Designing a minibinder against dimethyladenosine transferase

The target is dimethyladenosine transferase from Actinomycetota: MSTPKQDRHVSTSRVIAAPAQEIFEVLADPAKHSIIDGSGSLVGAKGNPPRLFLGAKFGMKMSFHATMRNKVVEFEDGKQIGWRHIGQHVWRYELEPVDGGTKVTETFDWRPSPLPWLLEGQKVPAKNLGSMEKTLERLDTYVTTGNVPES

The starting binder is: NKKEKKKRKKISLKLLAFLFNAAAEKDVDSPKEIRVYTPALAAIVLYGTDATGEQLENFKEFKNSFSDEEKKEFKKLMKILKKKYKELLQ

Predicted complex (target, then binder):
């Protein structure tokens, strides 16, 4: 008997020494996604809106010659942004002002997935957690220094 | 002396590219696409990896929830998707 994750969401957090709105503008700018991406596979995509909004559709071009098409389904300016593709799981960022900056939480939420057991059986959530931790590290570097992170 | 539980075949980049490109062809908001096409893509994951007996049984149980029309559409999609994936692998 296997013991899969029962919560069907995983999160990681980082306090970034910057105002929440400044961090949010990076997250809401699809052109910046390849800069902060922790998976190492995301390259830029053309034809996206210059800033995301609730219901916005946008593409993420991958280095392995594929495009992922997303829609913004959660949007609270300066506080929260989340998107999904046809698989229905949600990538979410939540921003909370704290002493010393902003606590940024990134969540992979597969509770909405029609086939959640498939993601678990392929160990997708565990792999994604590692990539998410790296994304927050890269976001921190970009926002606080203006430098493009190396890796 | 073969081990019963081996490391399962991971999703290859070709399989991942196939899935993303096939998903990108469909409207993320369409109930029909979520209901039938997404499970058809999921079936390609099982086809392209070493699916466990539990995964196969779970998928069979999920498919039992399909109407007759949904089963017909799913079967049609699987023929198309499997053919396209096999051509990609060459």
């Amino acid at each position: 008997m296997s013991t899969p994750k029962q919560d069907r969401h995983v999160s990681t957090s980082r306090v970034i020494a910057a105002p929440a709105q400044e961090i949010f503008e990076v997250l809401a700018d699809p052109a910046k996604h390849s800069i902060i991406d922790g998976s190492g596979s995301l390259v830029g995509a053309k034809g996206n809106p210059p800033r995301l909004f609730l219901g916005a559709k946008f593409g993420m071009k991958m280095s392995f010659h594929a495009t992922m098409r997303n829609k913004v389904v959660e949007f609270e300016d300066g506080k929260q942004i989340g998107w999904r593709h046809i698989g229905q799981h949600v990538w979410r960022y939540e921003l909370e002002p704290v002493d010393g900056g902003t606590k940024v939480t990134e969540t992979f939420d597969w509770r909405p997935s029609p086939l959640p057991w498939l993601l678990e059986g392929q160990k997708v959530p565990a792999k994604n957690l590692g990539s998410m931790e790296k994304t927050l590290e890269r976001l921190d570097t970009y926002v606080t220094t203006g430098n493009v992170p190396e890796s | 002396n073969k081990k019963e539980k081996k490391k399962r075949k991971k999703i290859s980049l070709k399989l991942l590219a196939f899935l993303f490109n096939a998903a990108a062809e469909k409207d993320v908001d369409s109930p029909k696409e979520i209901r039938v096409y997404t499970p058809a893509l999921a079936a390609i994951v099982l086809y392209g990896t070493d699916a466990t007996g539990e995964q196969l049984e779970n998928f069979k149980e999920f498919k039992n929830s399909f109407s007759d029309e949904e089963k017909k559409e799913f079967k049609k999609l699987m023929k198309i998707l499997k053919k396209k994936y096999k051509e990609l692998l060459q």

All structures and outcomes here are computed predictions, and none has been tested by experiment.

What happens when the binder takes Ser12Ala in its first helix and Thr38Asn in its second? Predicted affinity rises sharply, and this design becomes the running best. Like the threonine before it, Asn38 hydrogen-bonds to the backbone of target Ile86, but it also rests against target Pro114 and Leu115, linking two loops. Position 12 makes no lasting contact as either residue. Asn38 is therefore the likelier cause, although the swaps come together and contacts along the first helix also rearrange.

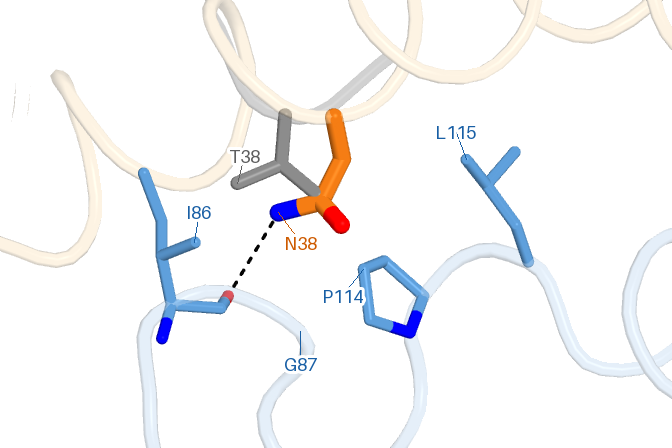
Thr38Asn is shown with the old side chain in gray, the new one in orange, and target Ile86, Gly87, Pro114 and Leu115 in blue. In every panel, a dashed line is a polar contact in that particular model; the text counts only contacts that most of the models share.

How do Leu16Gly and Asn21Glu, both in the first helix, fare? The calculation disfavors them, so they are dropped. Asn21 hydrogen-bonds to the backbone of target His65 and Thr67 and lies against Ala66 between them, whereas glutamate keeps only the Thr67 bond. An amide can both donate and accept hydrogen bonds, which probably suits this strand better than a carboxylate that only accepts. Gly16 may also contribute, since it loses a faint contact with target Phe64 and glycine tends to loosen helices.

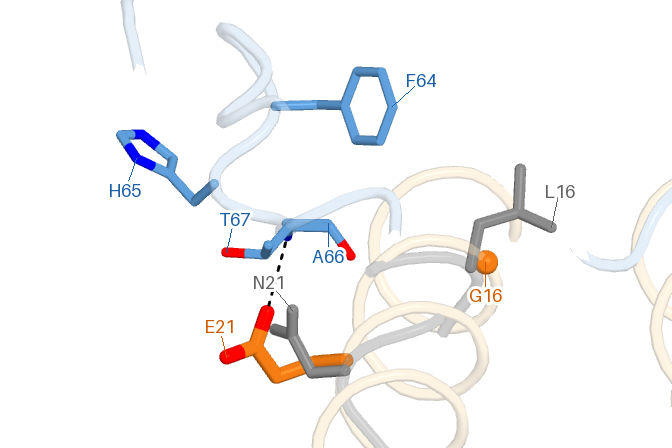
Asn21Glu and Leu16Gly appear beside target Phe64, His65, Ala66 and Thr67.

What about Ala22Lys in the first helix with Thr52Ser in a loop? Predicted affinity is higher, and both swaps join the running best. Neither position engages the target consistently before or after, so the contacts do not explain the gain.

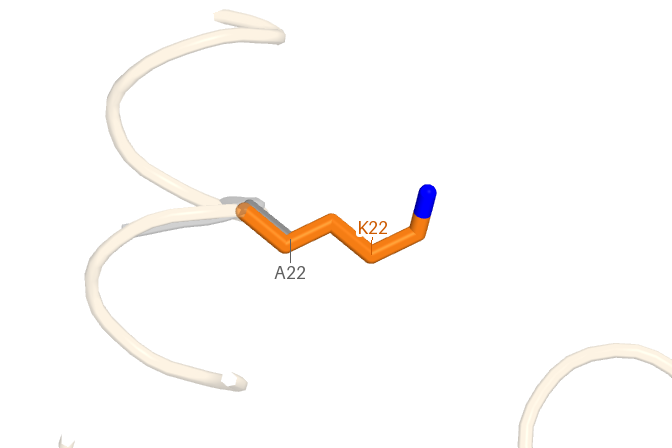
Ala22Lys is shown with no target residue near enough to draw.

What follows from Asn38Asp in the second helix and Phe59Leu in the third? Predicted affinity falls steeply, and the running best stands. Asp38 still meets target Pro114, but loses Leu115 and hydrogen-bonds to Gln88 instead of the Ile86 backbone. Aspartate has nearly the shape of asparagine, so its charge and missing hydrogen-bond donor are plausible causes. However, Leu59 only grazes target Trp117, where phenylalanine makes fuller contact, and this design cannot separate the two effects.

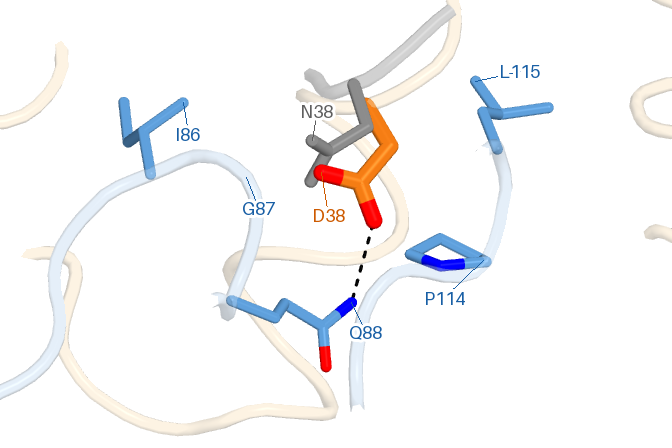
Asn38Asp is drawn with target Ile86, Gly87, Gln88, Pro114 and Leu115.

How does the binder respond to Leu13Phe in the first helix and Val28Ile in the following loop? The pair is predicted to be tolerated, without a gain, and is not kept. Phe13 meets target Phe64 more fully than leucine does, while Ile28 touches target Ile86 as valine does. Extra hydrophobic bulk at these positions seems to add little.

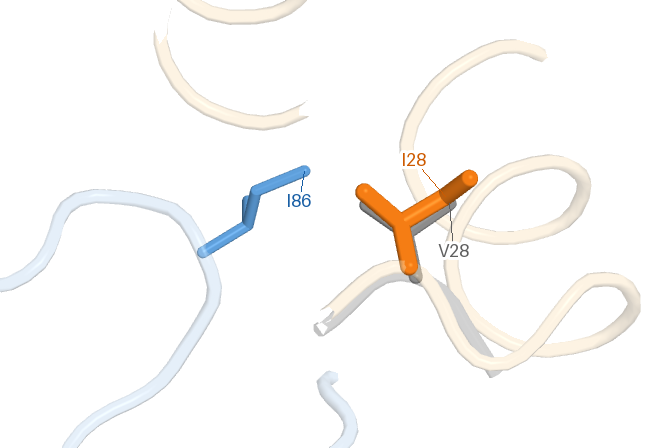
Val28Ile appears next to target Ile86.

What is the effect of Gln55Leu in the third helix with Leu89Lys in the fourth? The combination is predicted to be severely damaging and is discarded. Gln55 lightly brushes target Trp117, Leu118, Gly121 and Gln122, whereas leucine settles against Trp117. The whole binder shifts, and its Ala17 loses target Phe64 and Ala66. Position 89 has no regular contact either way, though a charge replacing leucine could disturb the binder's own fold. Either swap might drive the shift.

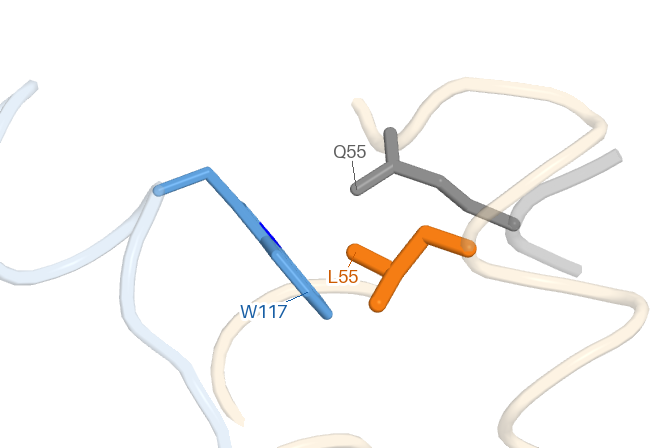
Gln55Leu is shown near target Trp117, with the old binder overlaid on the new pose.

Where do Ala17Met in the first helix and Pro39Trp in the second lead? Predicted affinity stays about level, and neither is carried forward. Met17 contacts the same target residues as alanine, Phe64 and Ala66, suggesting that a small side chain suffices. Trp39 gives up proline's marginal contact with target Leu115, which binder Ala42 now meets.

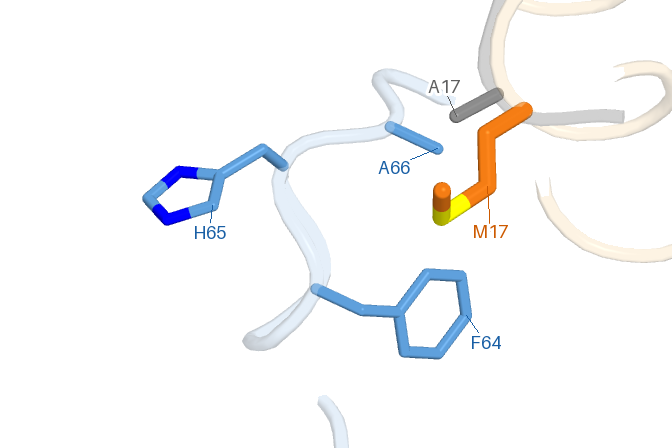
Ala17Met is drawn beside target Phe64, His65 and Ala66.

What do Phe20Met and Ala24Ser do together in the first helix? The calculation neither favors nor disfavors them, leaving the running best in place. Met20 keeps phenylalanine's contact with target Met68 but loses Ile86, and position 24 exchanges target Arg69 for Thr67. Nearby, binder Asp27 loses its salt bridge to target Lys57, while binder Val28 gains target Arg84, His85 and Gln88. These changes may offset one another.

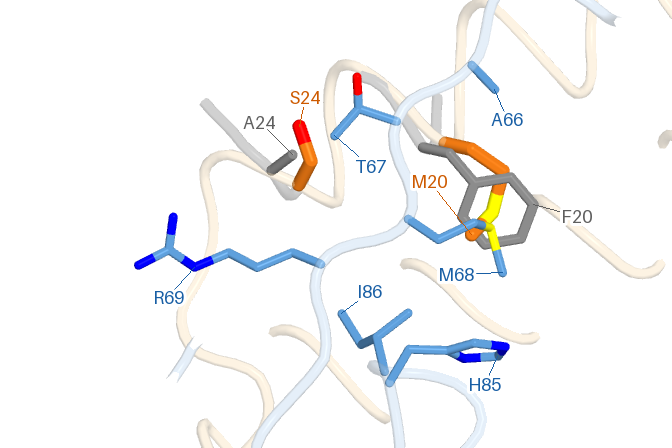
Phe20Met and Ala24Ser appear with target Ala66, Thr67, Met68, Arg69, His85 and Ile86.

And what does Phe20Met do alone? It is predicted to be tolerated, with no advantage, and is not adopted. Methionine again holds target Met68 and loses Ile86, this time also reaching Phe64 and Ala66. This hydrophobic patch appears to accept a flexible nonpolar chain about as readily as an aromatic ring.

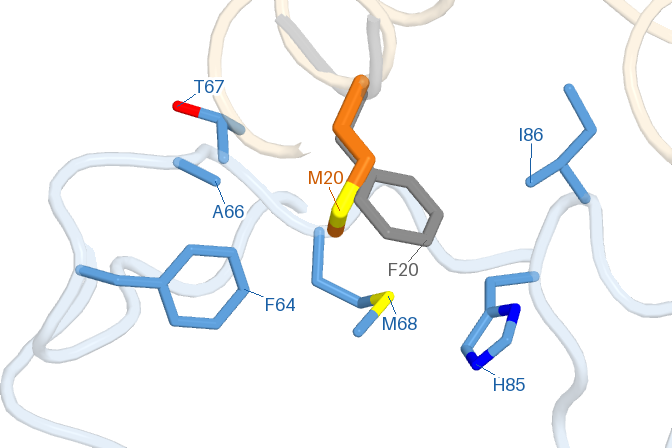
Phe20Met is shown among target Phe64, Ala66, Thr67, Met68, His85 and Ile86.

How does Asp27Ser, in the loop after the first helix, fare alongside Phe59Leu? Predicted affinity is essentially unchanged, and the running best stays. Asp27 forms salt bridges with target Lys57 and Arg69, while serine offers a hydrogen bond to Arg69, so a charge here seems dispensable. Leu59 lies against target Trp117, as phenylalanine does. Its acceptance here points to Asn38Asp as the likelier source of the steep fall when those two swaps are paired.

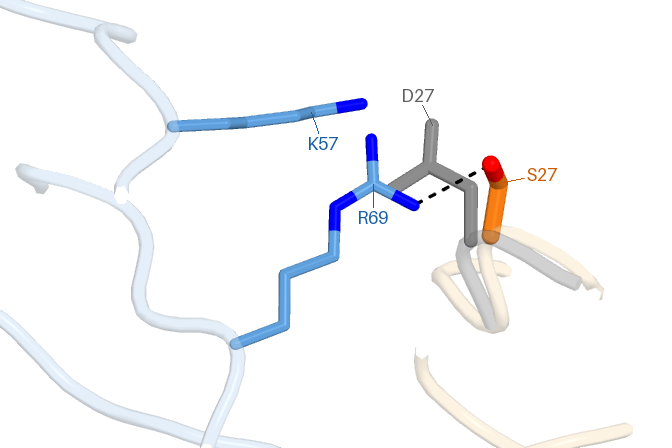
Asp27Ser is drawn with target Lys57 and Arg69.

What comes of Val45Leu in the second helix? It is expected neither to enhance nor to reduce affinity, and valine is retained. Valine touches target Leu118 and Gln122, but leucine keeps only Leu118. Elsewhere, binder Val28 gains contacts as Phe20, Ala24 and Asp27 lose some, so the longer side chain seems to redistribute the fit without improving it.

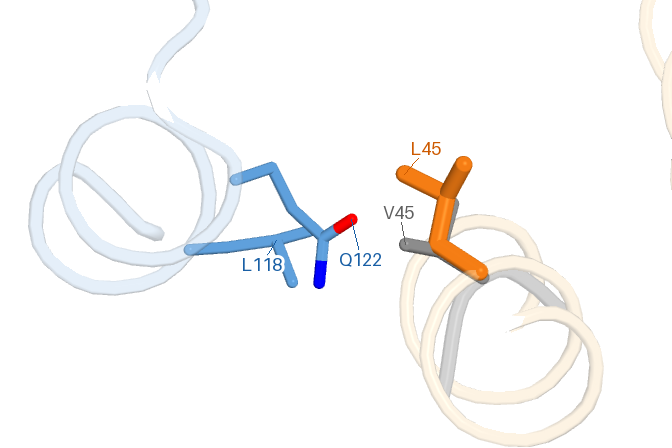
Val45Leu appears beside target Leu118 and Gln122.

What if the second helix takes Ala42Trp and Leu46Ile? Predicted affinity is lower, and the design is set aside. Tryptophan leans on target Leu115 and Leu118, which alanine scarcely reaches, but Ile46 loses leucine's contact with Leu118. Farther off, binder Phe20 loses target Ile86, and binder Asp27 loses target Lys57. The large ring may alter how the binder sits, or isoleucine, branched near the backbone, may fit less well than leucine. The blame cannot be assigned to either alone.

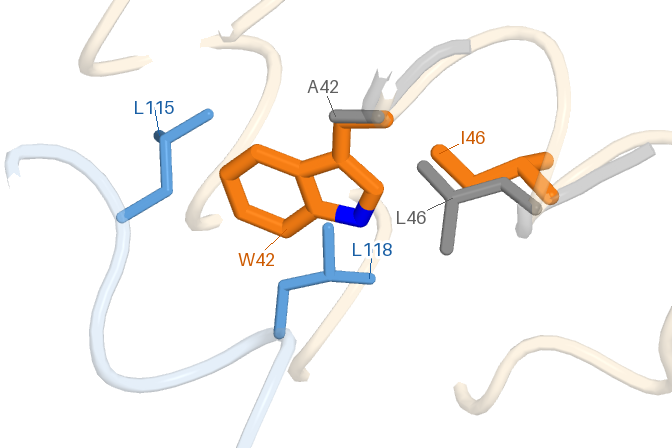
Ala42Trp and Leu46Ile are shown with target Leu115 and Leu118.

How do Ile34Thr and Asn38Met, also in the second helix, compare with the running best? They are strongly disfavored by the calculation and are not kept. Met38 touches target Gly87, Pro114 and Leu115 but lacks the hydrogen bond to the Ile86 backbone. Thr34 keeps isoleucine's contact with target Gln88 and adds Ile86, though it may still share the cost. Across the variants at position 38, threonine offers the backbone bond, methionine the contact with Pro114 and Leu115, and aspartate only part of that contact. Asparagine probably does best because it supplies both.

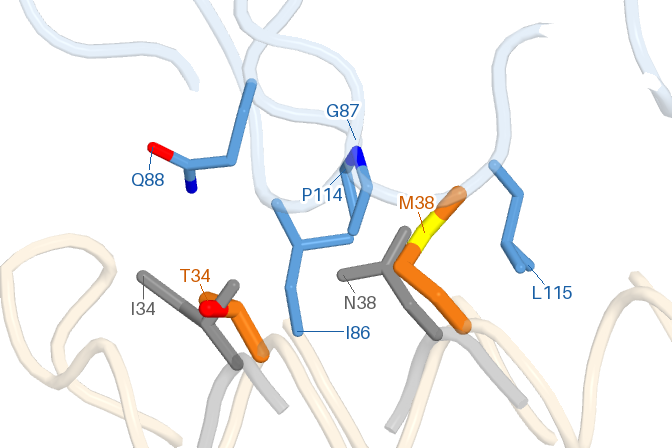
Asn38Met and Ile34Thr are drawn with target Ile86, Gly87, Gln88, Pro114 and Leu115.

What results from Glu61Lys and Phe62Tyr in the third helix? Predicted affinity hardly moves, so the running best is unchanged. Tyr62 sits against target Pro114 and Leu115 just as phenylalanine does, suggesting that the shared ring matters more than the added hydroxyl. Position 61 makes no persistent contact with either charge.

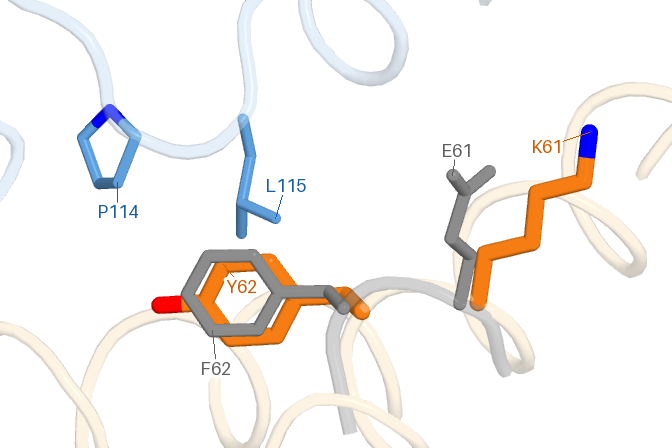
Phe62Tyr and Glu61Lys appear with target Pro114 and Leu115.

What if Glu61Lys is paired with Tyr37Phe in the second helix? These swaps are predicted to be tolerated but bring no gain, and both are left behind. Phe37 has a more tenuous contact with target Ile86 than tyrosine has, and Lys61 again finds no regular partner. The tyrosine hydroxyl seems not to be essential.

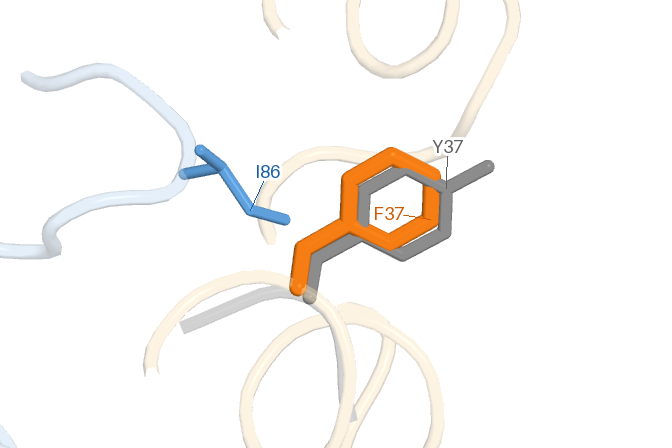
Tyr37Phe is shown next to target Ile86.

How does Pro39Leu, in the second helix, fare on its own? It is predicted to be advantageous and enters the running best. Proline skims target Leu115, whereas leucine has no lasting contact with the target. Meanwhile, binder Ala42 gains target Leu115 and binder Phe59 loses target Trp117. Removing proline might relax the helix, but the design with Pro39Trp and Ala17Met gains the same Ala42 contact without improving. Neither proline removal nor that contact fully explains the result.

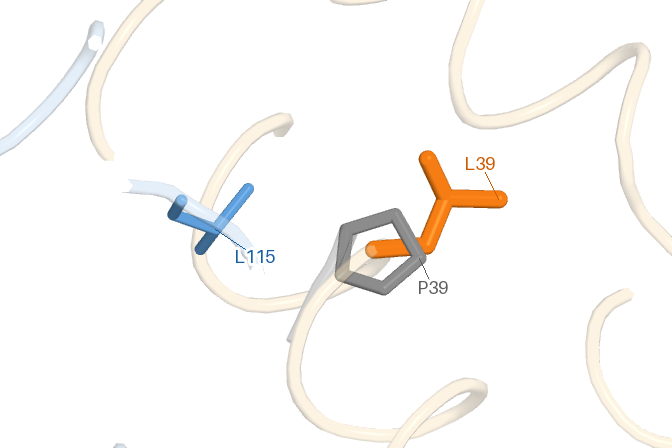
Pro39Leu is drawn near target Leu115.

This last design is the best overall, carrying Ser12Ala, Ala22Lys, Thr38Asn, Pro39Leu and Thr52Ser. Its predicted affinity is far higher than that of the starting binder, and its interface is modelled with confidence. Its sequence is: NKKEKKKRKKIALKLLAFLFNKAAEKDVDSPKEIRVYNLALAAIVLYGTDASGEQLENFKEFKNSFSDEEKKEFKKLMKILKKKYKELLQ

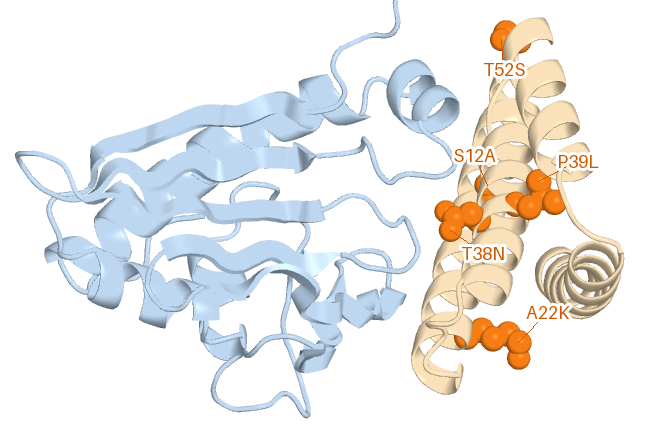
The final complex shows the target in pale blue and the binder in pale orange, with side chains that differ from the start as orange spheres.

Against this target, the predictions most clearly favor asparagine at binder position 38, where it bonds to the backbone of target Ile86 while touching Pro114 and Leu115. They also favor keeping binder Asn21, whose amide pairs with the target backbone at His65 and Thr67. Around these polar anchors, the modelled interface is largely hydrophobic. Binder Leu13, Ala17 and Phe20 cover the target patch of Phe64, Ala66 and Met68, with other nonpolar residues tolerated, and binder Val28 and Tyr37 meet target Ile86. Binder Ala42, Val45, Leu46 and the aromatic Phe62 line the target stretch from Pro114 to Gln122. The binder's acidic Asp27 and Asp29 complement target Lys57, Arg69 and Lys71, although serine can serve at 27.

The predictions also favor Leu39 and the pairing of Lys22 with Ser52, for reasons that direct contacts leave open. They disfavor the designs with aspartate or methionine at 38, Gly16 with Glu21, Trp42 with Ile46, and Leu55 with Lys89, though each warning rests on paired swaps. Overall, they favor preserving hydrogen bonds to the target's backbone over adding bulk to hydrophobic contacts already in place.